Student: Which surface of the target does this minibinder cover? The target is a plasmid recombination enzyme from Paracoccus.

Target sequence: MSERSGKSIFAHKQTYSRKGSSKSRSVSDIADEAERLDGACPHAGNPQPPTILEGIRPSEVVALIEQRIAEQNKLLRRLRKEQPDRKDALRGIRSDTHVMIASVFSFPDPVGDMDQAEYLRWRSDVIVFARDDAARNAAEVLSIVEHLDESHPHVHVLAVPICAERNMRMDAKC

Starting binder: MSEELRRIVREYRREVREIFENYGGEEARRLLAEAWKRFAERYALAMLRLMEERRRNGEPDDEDLQVNPFGRFPPPQ

Predicted starting complex, target first:
Amino acid sequence: MSERSGKSIFAHKQTYSRKGSSKSRSVSDIADEAERLDGACPHAGNPQPPTILEGIRPSEVVALIEQRIAEQNKLLRRLRKEQPDRKDALRGIRSDTHVMIASVFSFPDPVGDMDQAEYLRWRSDVIVFARDDAARNAAEVLSIVEHLDESHPHVHVLAVPICAERNMRMDAKC
Amino acid sequence: MSEELRRIVREYRREVREIFENYGGEEARRLLAEAWKRFAERYALAMLRLMEERRRNGEPDDEDLQVNPFGRFPPPQ
């Protein structure tokens, strides 16, 4: 039953671009916060390094995204030269393209007053949910981290697309 | 979507899962980067083949097909 952590069943989930906007933080801003880099998490009173629950560190996710985009743009540029009639299908990845999904899950009880066994079960359930949700969105989870340096526990999930949604809609499964 | 594209995606997902099961930290990041590089080229070439095949078969509505895997999320306003 989802009531075990009524606030934790939903995540705050948002997509991010490298550029960001006036209304949204960038991929780097989100990853720096999740990594607890100096000055990147003003809401944490005494920031502590995250615990890596799965995958790679948040800063490594950003490095990987940047590397992938550079390689993809290089590939797309080569293919445009080889097949100039296909330019619309071979457009490069722009800085305002959303390239990351980030989800934050919060446990309803405070760190200092929670049942450890209950928290660990909730955390395990969050990890399963996050992987399933990423798969449904044609994305792969690259990092799941735990933060215990705020009043309540948080799990932060960073995922990246691996298949354009339009391609998936033309095929009901991707 | 062609069975080739589905296989390419499925194989990539399997490779990523294996990397996370067997590696961590910087080594996992390095292996993920190499896996992506192979996947991205295979996917792009297979997508272009699918688009050409559809064009030959007189299928006019493939404007929604994208080689770029990052097309899922629109930019902020």

Tutor: The binder's two helices and trailing loop cover a long target helix, around Glu60 to Leu79, and neighbouring strands and loops, including Pro161 and Ile162. All structures and outcomes here are computed, not measured. Substitutions always refer to the binder, and the partners they touch belong to the target.

Student: In L48F/V67T/F73R, the original Leu48 touches Leu79 and Arg86, Val67 touches Leu76 and Leu90, and Phe73 touches Ile101 and Pro161. Would this design bind better or worse?

Tutor: Worse than the start, by prediction. Phe48 still packs, but Thr67 trades packing for hydrogen bonding, and Arg73 approaches target Arg91 and Arg94. Lost hydrophobic contact and repulsion may both contribute.

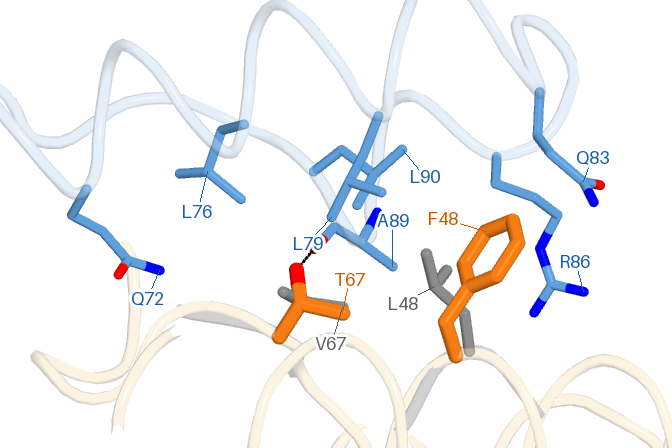
L48F/V67T near target Leu76, Arg86 and Leu90, with old side chains gray, new ones orange and target residues blue. These views use one predicted model apiece and draw its polar contacts as dashes; the text counts only contacts that most of the models share.

Student: Ala33 and Gln66 only graze the target, while Phe70 rests on Ile69, Ile93, Val99 and Pro161. Is predicted binding lower or higher after A33L/Q66R/F70I?

Tutor: Higher, making this the current lead. Leu33 covers Leu64, Gln67 and Arg68, and Ile70 meets Arg68, Ile69, Gln72 and Ile93. Fuller packing along the target helix probably outweighs placing Arg66 near target Arg91.

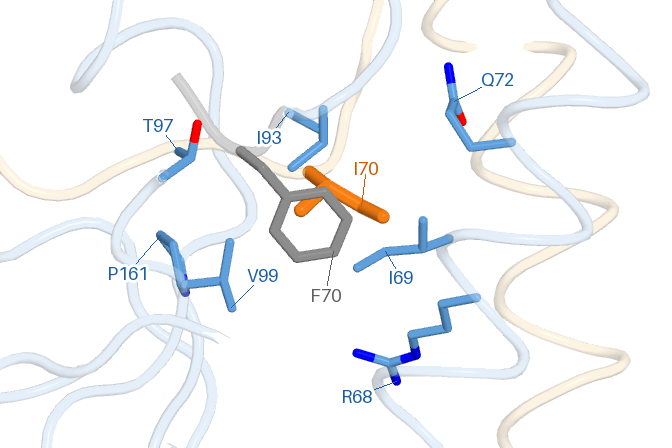
F70I among target Arg68, Ile69, Gln72 and Ile93.

Student: Ala40 brushes Leu75. Would A40S be a stronger or weaker candidate?

Tutor: Neither; it seems equivalent in the model, so alanine stays. Ser40 hydrogen-bonds to Gln72, but packing lost elsewhere may cancel the gain.

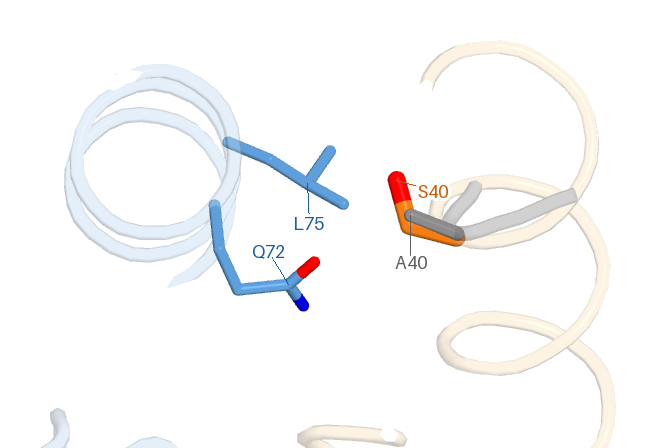
A40S beside target Gln72 and Leu75.

Student: Phe20 lies against Gly55 and Leu142, and Asp64 skims Asn167. Would F20L/D64N bind better or worse than the current lead?

Tutor: Better, by prediction, and both substitutions carry forward. Leu20 keeps only Gly55, while Asn64 settles against Asn167. Either the smaller side chain or the removed charge could be responsible.

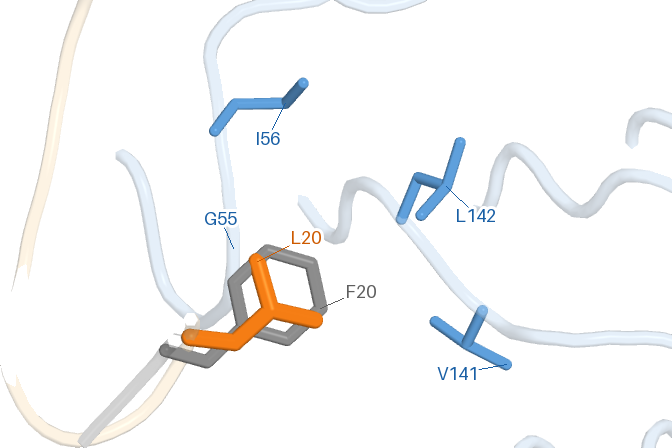
F20L near target Gly55 and Leu142.

Student: Arg29 forms a salt bridge with Glu60 and a hydrogen bond with Gln67, Leu33 covers the target helix, and Arg66 sits near Arg91. Is binding lower or higher after R29H/L33Q/R66H?

Tutor: Much lower, the model predicts. His29 retains only Leu64, Gln33 only Gln67, and His66 grazes Ala89. Losing charge pairing and hydrophobic cover together probably loosens the hold on that helix.

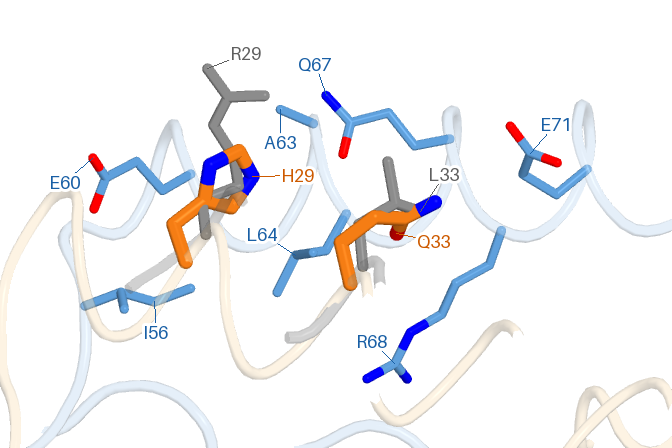
R29H/L33Q facing target Glu60, Leu64 and Gln67.

Student: Glu52 scarcely reaches Arg86, and Arg72 leans on Thr97. Is E52D/R72P a stronger or weaker candidate?

Tutor: Neither in the prediction, so it is not kept. Asp52 forms a salt bridge with Arg86, perhaps offset by Pro72's fainter contact with Thr97.

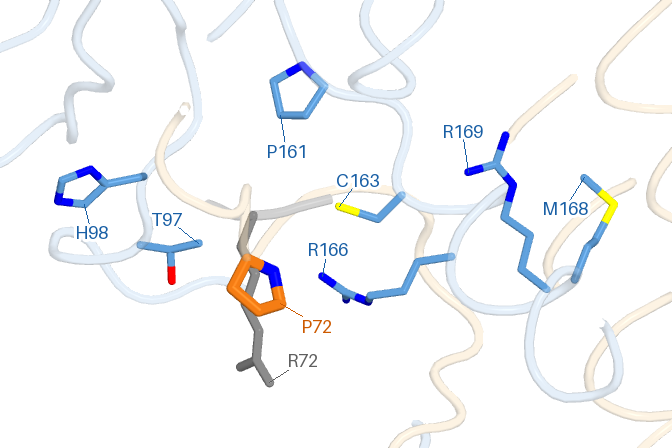
R72P near target Thr97 and His98.

Student: Phe73 touches a patch including Thr15, Ile101 and Pro161, and shares a backbone hydrogen bond with His98. Would F73W bind better or worse?

Tutor: About the same, as modelled, and phenylalanine stays. Trp73 lies against Pro161, Ala164 and Glu165, suggesting that an aromatic ring here has alternative resting places.

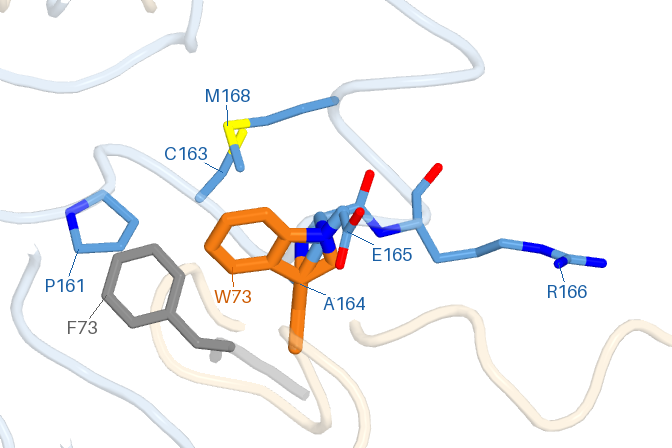
F73W near target Pro161, Ala164 and Glu165, with the old binder laid onto the new pose.

Student: Trp36 contacts Arg68, Glu71 and Gln72. Is binding lower or higher after W36F?

Tutor: Predicted binding is higher, and this becomes the current lead. Phe36 spans Arg68 and Ile162, while binder Arg13 and Gly71 gain hydrogen bonds to the backbones of Ile162 and Pro161, respectively. The smaller ring may let the binder seat better against that stretch.

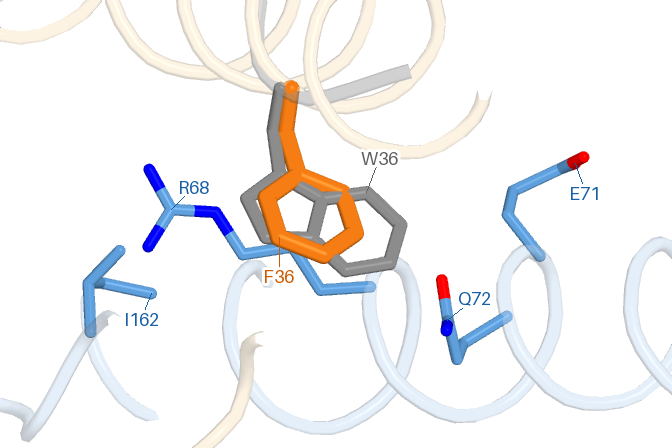
W36F among target Arg68, Glu71, Gln72 and Ile162.

Student: Met1 has no lasting contact in the current lead. Would M1N be stronger or weaker?

Tutor: It seems equivalent in the model and is not adopted. Asn1 finds no partner either, which probably explains why.

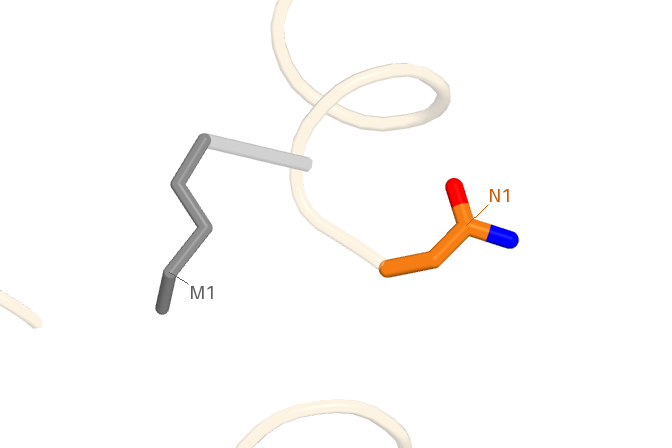
M1N with the old binder laid onto the new pose and no target residue close enough to draw.

Student: Arg55 sits near the similarly charged target Arg86. Would R55W bind better or worse?

Tutor: Neither, by prediction, so arginine remains. Trp55 removes the like-charge pairing but makes no stable contact, suggesting that this repulsion costs little.

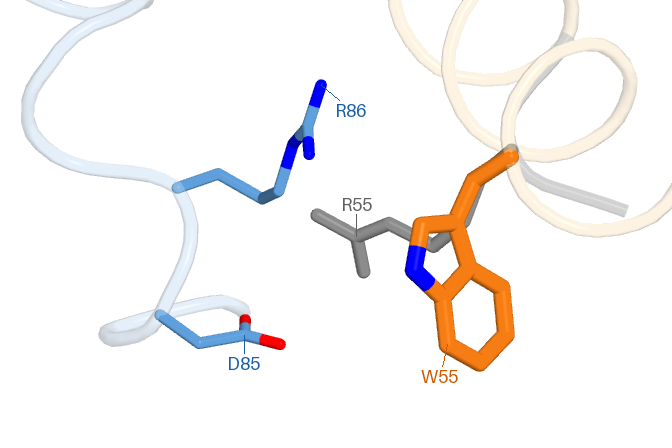
R55W near target Asp85 and Arg86.

Student: Phe39 rests on Ile162, Leu48 now just brushes Leu79, Gln83 and Arg86, and Leu50 has no regular partner. Is binding lower or higher after F39M/L48Y/L50Y?

Tutor: Lower, as computed. Met39 shifts to Cys163, Tyr48 packs more extensively, and Tyr50 stays unengaged. Binder Tyr12 and Arg13 lose hydrogen bonds to Glu140 and Ile162, which may matter, though no single substitution can be blamed.

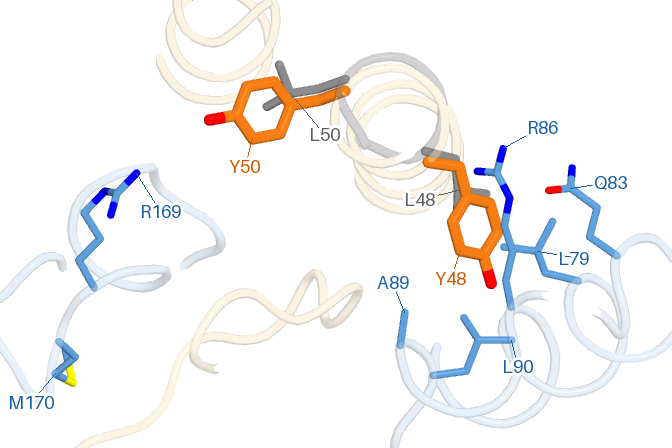
L48Y/L50Y with target Leu79, Gln83, Arg86 and Leu90.

Student: Gly71 bonds backbone to backbone with Pro161. Would G71E be a stronger or weaker candidate?

Tutor: Weaker, the model suggests. The new glutamate forms a salt bridge with Arg166, but that backbone bond disappears, as does Arg13's bond to Ile162. Glycine may permit a loop shape that glutamate disfavors.

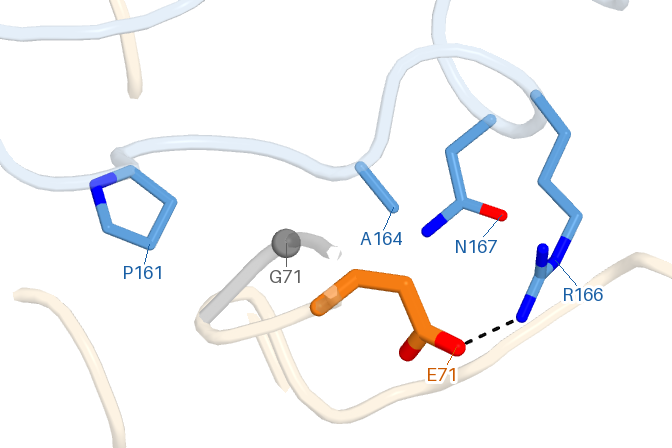
G71E near target Pro161 and Arg166.

Student: Would F39L, replacing the ring that touches Ile162, bind better or worse?

Tutor: About the same by prediction, so the current lead stands. Leu39 contacts Cys163 instead, and apparently this smaller hydrophobic group suffices.

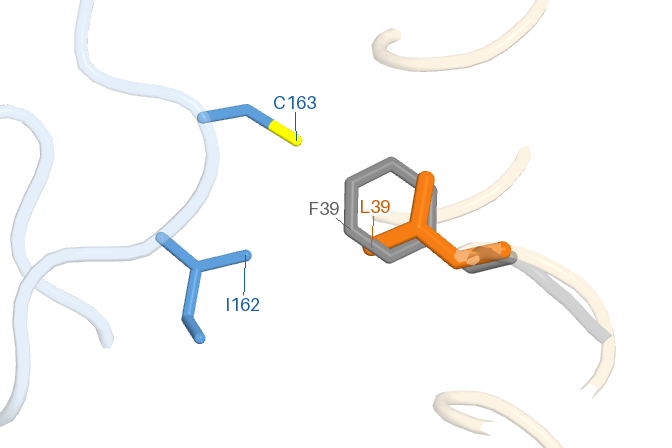
F39L beside target Ile162 and Cys163.

Student: Arg29 holds Glu60 and Gln67, Arg66 now lacks a consistent partner, and Pro76 skims Thr15 and His98. Is binding lower or higher after R29A/R66H/P76A?

Tutor: Lower, in the prediction. Ala29 and His66 make only glancing contacts, and Ala76 makes none that persist. Losing Arg29's polar bonds and packing is the likeliest cause, although it is not isolated.

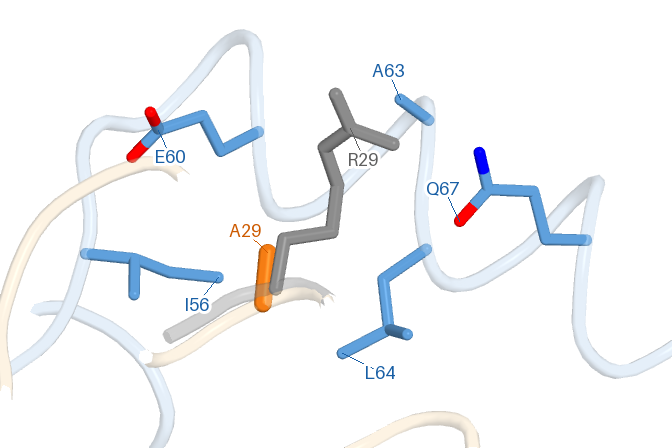
R29A facing target Glu60, Leu64 and Gln67.

Student: Arg13 hydrogen-bonds to the backbone of Ile162. Would R13V be stronger or weaker?

Tutor: Weaker, it seems from the model. Val13 touches Ile162, but its side chain cannot donate a hydrogen bond, and packing apparently does not compensate.

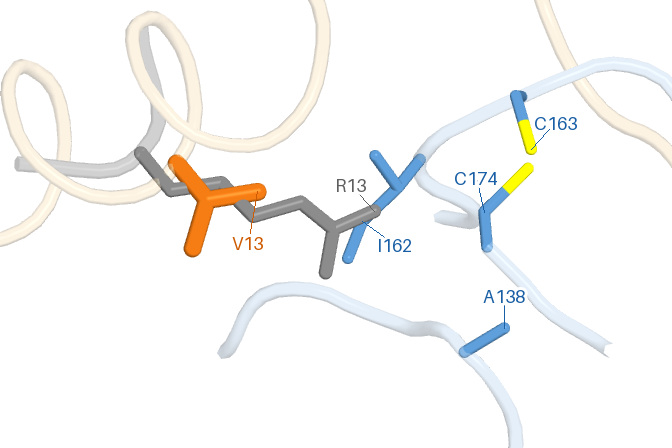
R13V near target Ile162 and Cys163.

Student: Leu33 covers Leu64, Gln67 and Arg68, while Asn68 and Ile70 both touch Gln72 and Ile93. Would L33A/N68V/I70L bind better or worse?

Tutor: Worse than the current lead, by prediction. Ala33 keeps only Gln67, Val68 exchanges Ile93 for Leu76, and Leu70 loses packing against target Arg68 and Gln72, though its backbone bonds to the latter. Thinner coverage around target Arg68 may be the cost.

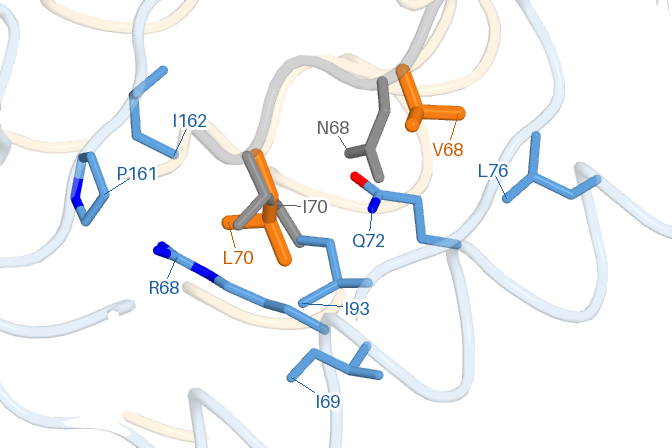
N68V/I70L among target Ile69, Gln72, Leu76 and Ile93.

Student: Lys37 touches Glu71, Phe39 touches Ile162, and Ile70 nestles against the target helix and Ile93. Is binding lower or higher after K37R/F39D/I70F?

Tutor: Far lower, as modelled. Arg37 gains a salt bridge with Glu71, but Asp39 loses contact, Phe70 shifts toward Val99 and Pro161, and binder Tyr12, Arg13 and Arg29 each lose a polar bond. A charge at a hydrophobic site and a bulkier loop residue plausibly unsettle the wider interface.

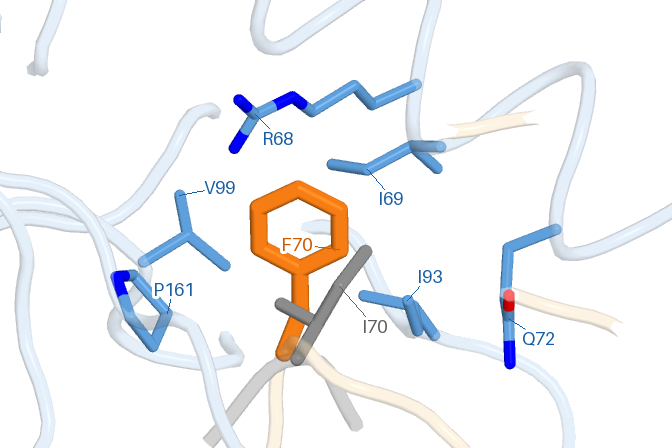
I70F among target Ile69, Ile93, Val99 and Pro161.

Student: Leu33 lies along the target helix, Phe36 spans Arg68 and Ile162, and Arg55 neighbours Arg86. Would L33A/F36W/R55P be stronger or weaker?

Tutor: Much weaker, the prediction says. Ala33 hardly reaches the helix, Trp36 keeps only Arg68, and Pro55 has no lasting partner. Reduced packing probably hurts, and proline may also strain the binder's helix.

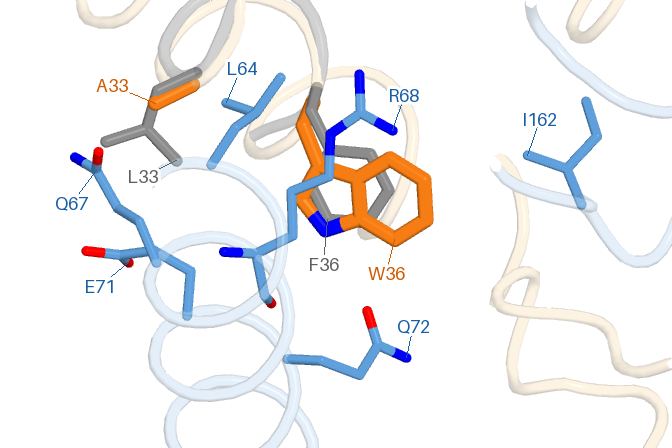
L33A/F36W facing target Leu64, Arg68 and Ile162.

Student: Which design is best overall?

Tutor: The one carrying F20L/A33L/W36F/D64N/Q66R/F70I. It is predicted to bind far better than the start, with a confidently modelled interface.

Its sequence: MSEELRRIVREYRREVREILENYGGEEARRLLLEAFKRFAERYALAMLRLMEERRRNGEPDDENLRVNPIGRFPPPQ

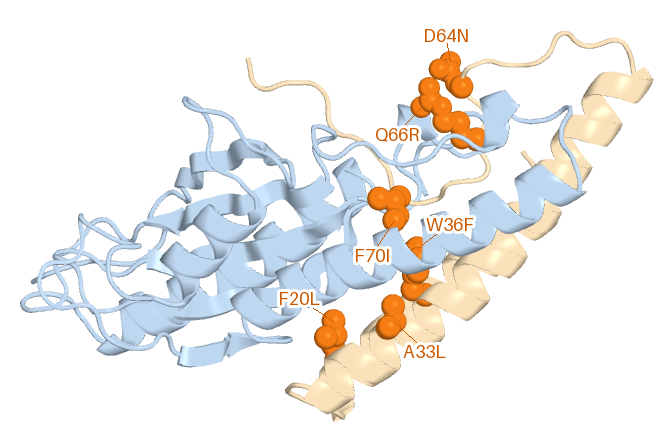
The whole final complex, with the target pale blue, the binder pale orange and side chains that differ from the start as orange spheres.

Student: What does this target want from a binder?

Tutor: The predictions favor well-fitted hydrophobic side chains against the target helix and Ile162. On the binder, that means phenylalanine over tryptophan at 36, phenylalanine or leucine at 39, and probably Leu33 and Ile70, whose support comes only from combined substitutions. Either phenylalanine or tryptophan serves at 73.

Around that core, they favor binder Arg13 bonding to Ile162's backbone, Gly71 bonding to Pro161, and probably Arg29 pairing with Glu60. The substitutions at binder positions 1 and 40, and tryptophan at 55, make little difference. The predictions argue against shortening Arg13 or Arg29, shrinking Leu33, or placing charges at 39, 71 or 73, and a new salt bridge seems a poor trade for established packing or backbone hydrogen bonds.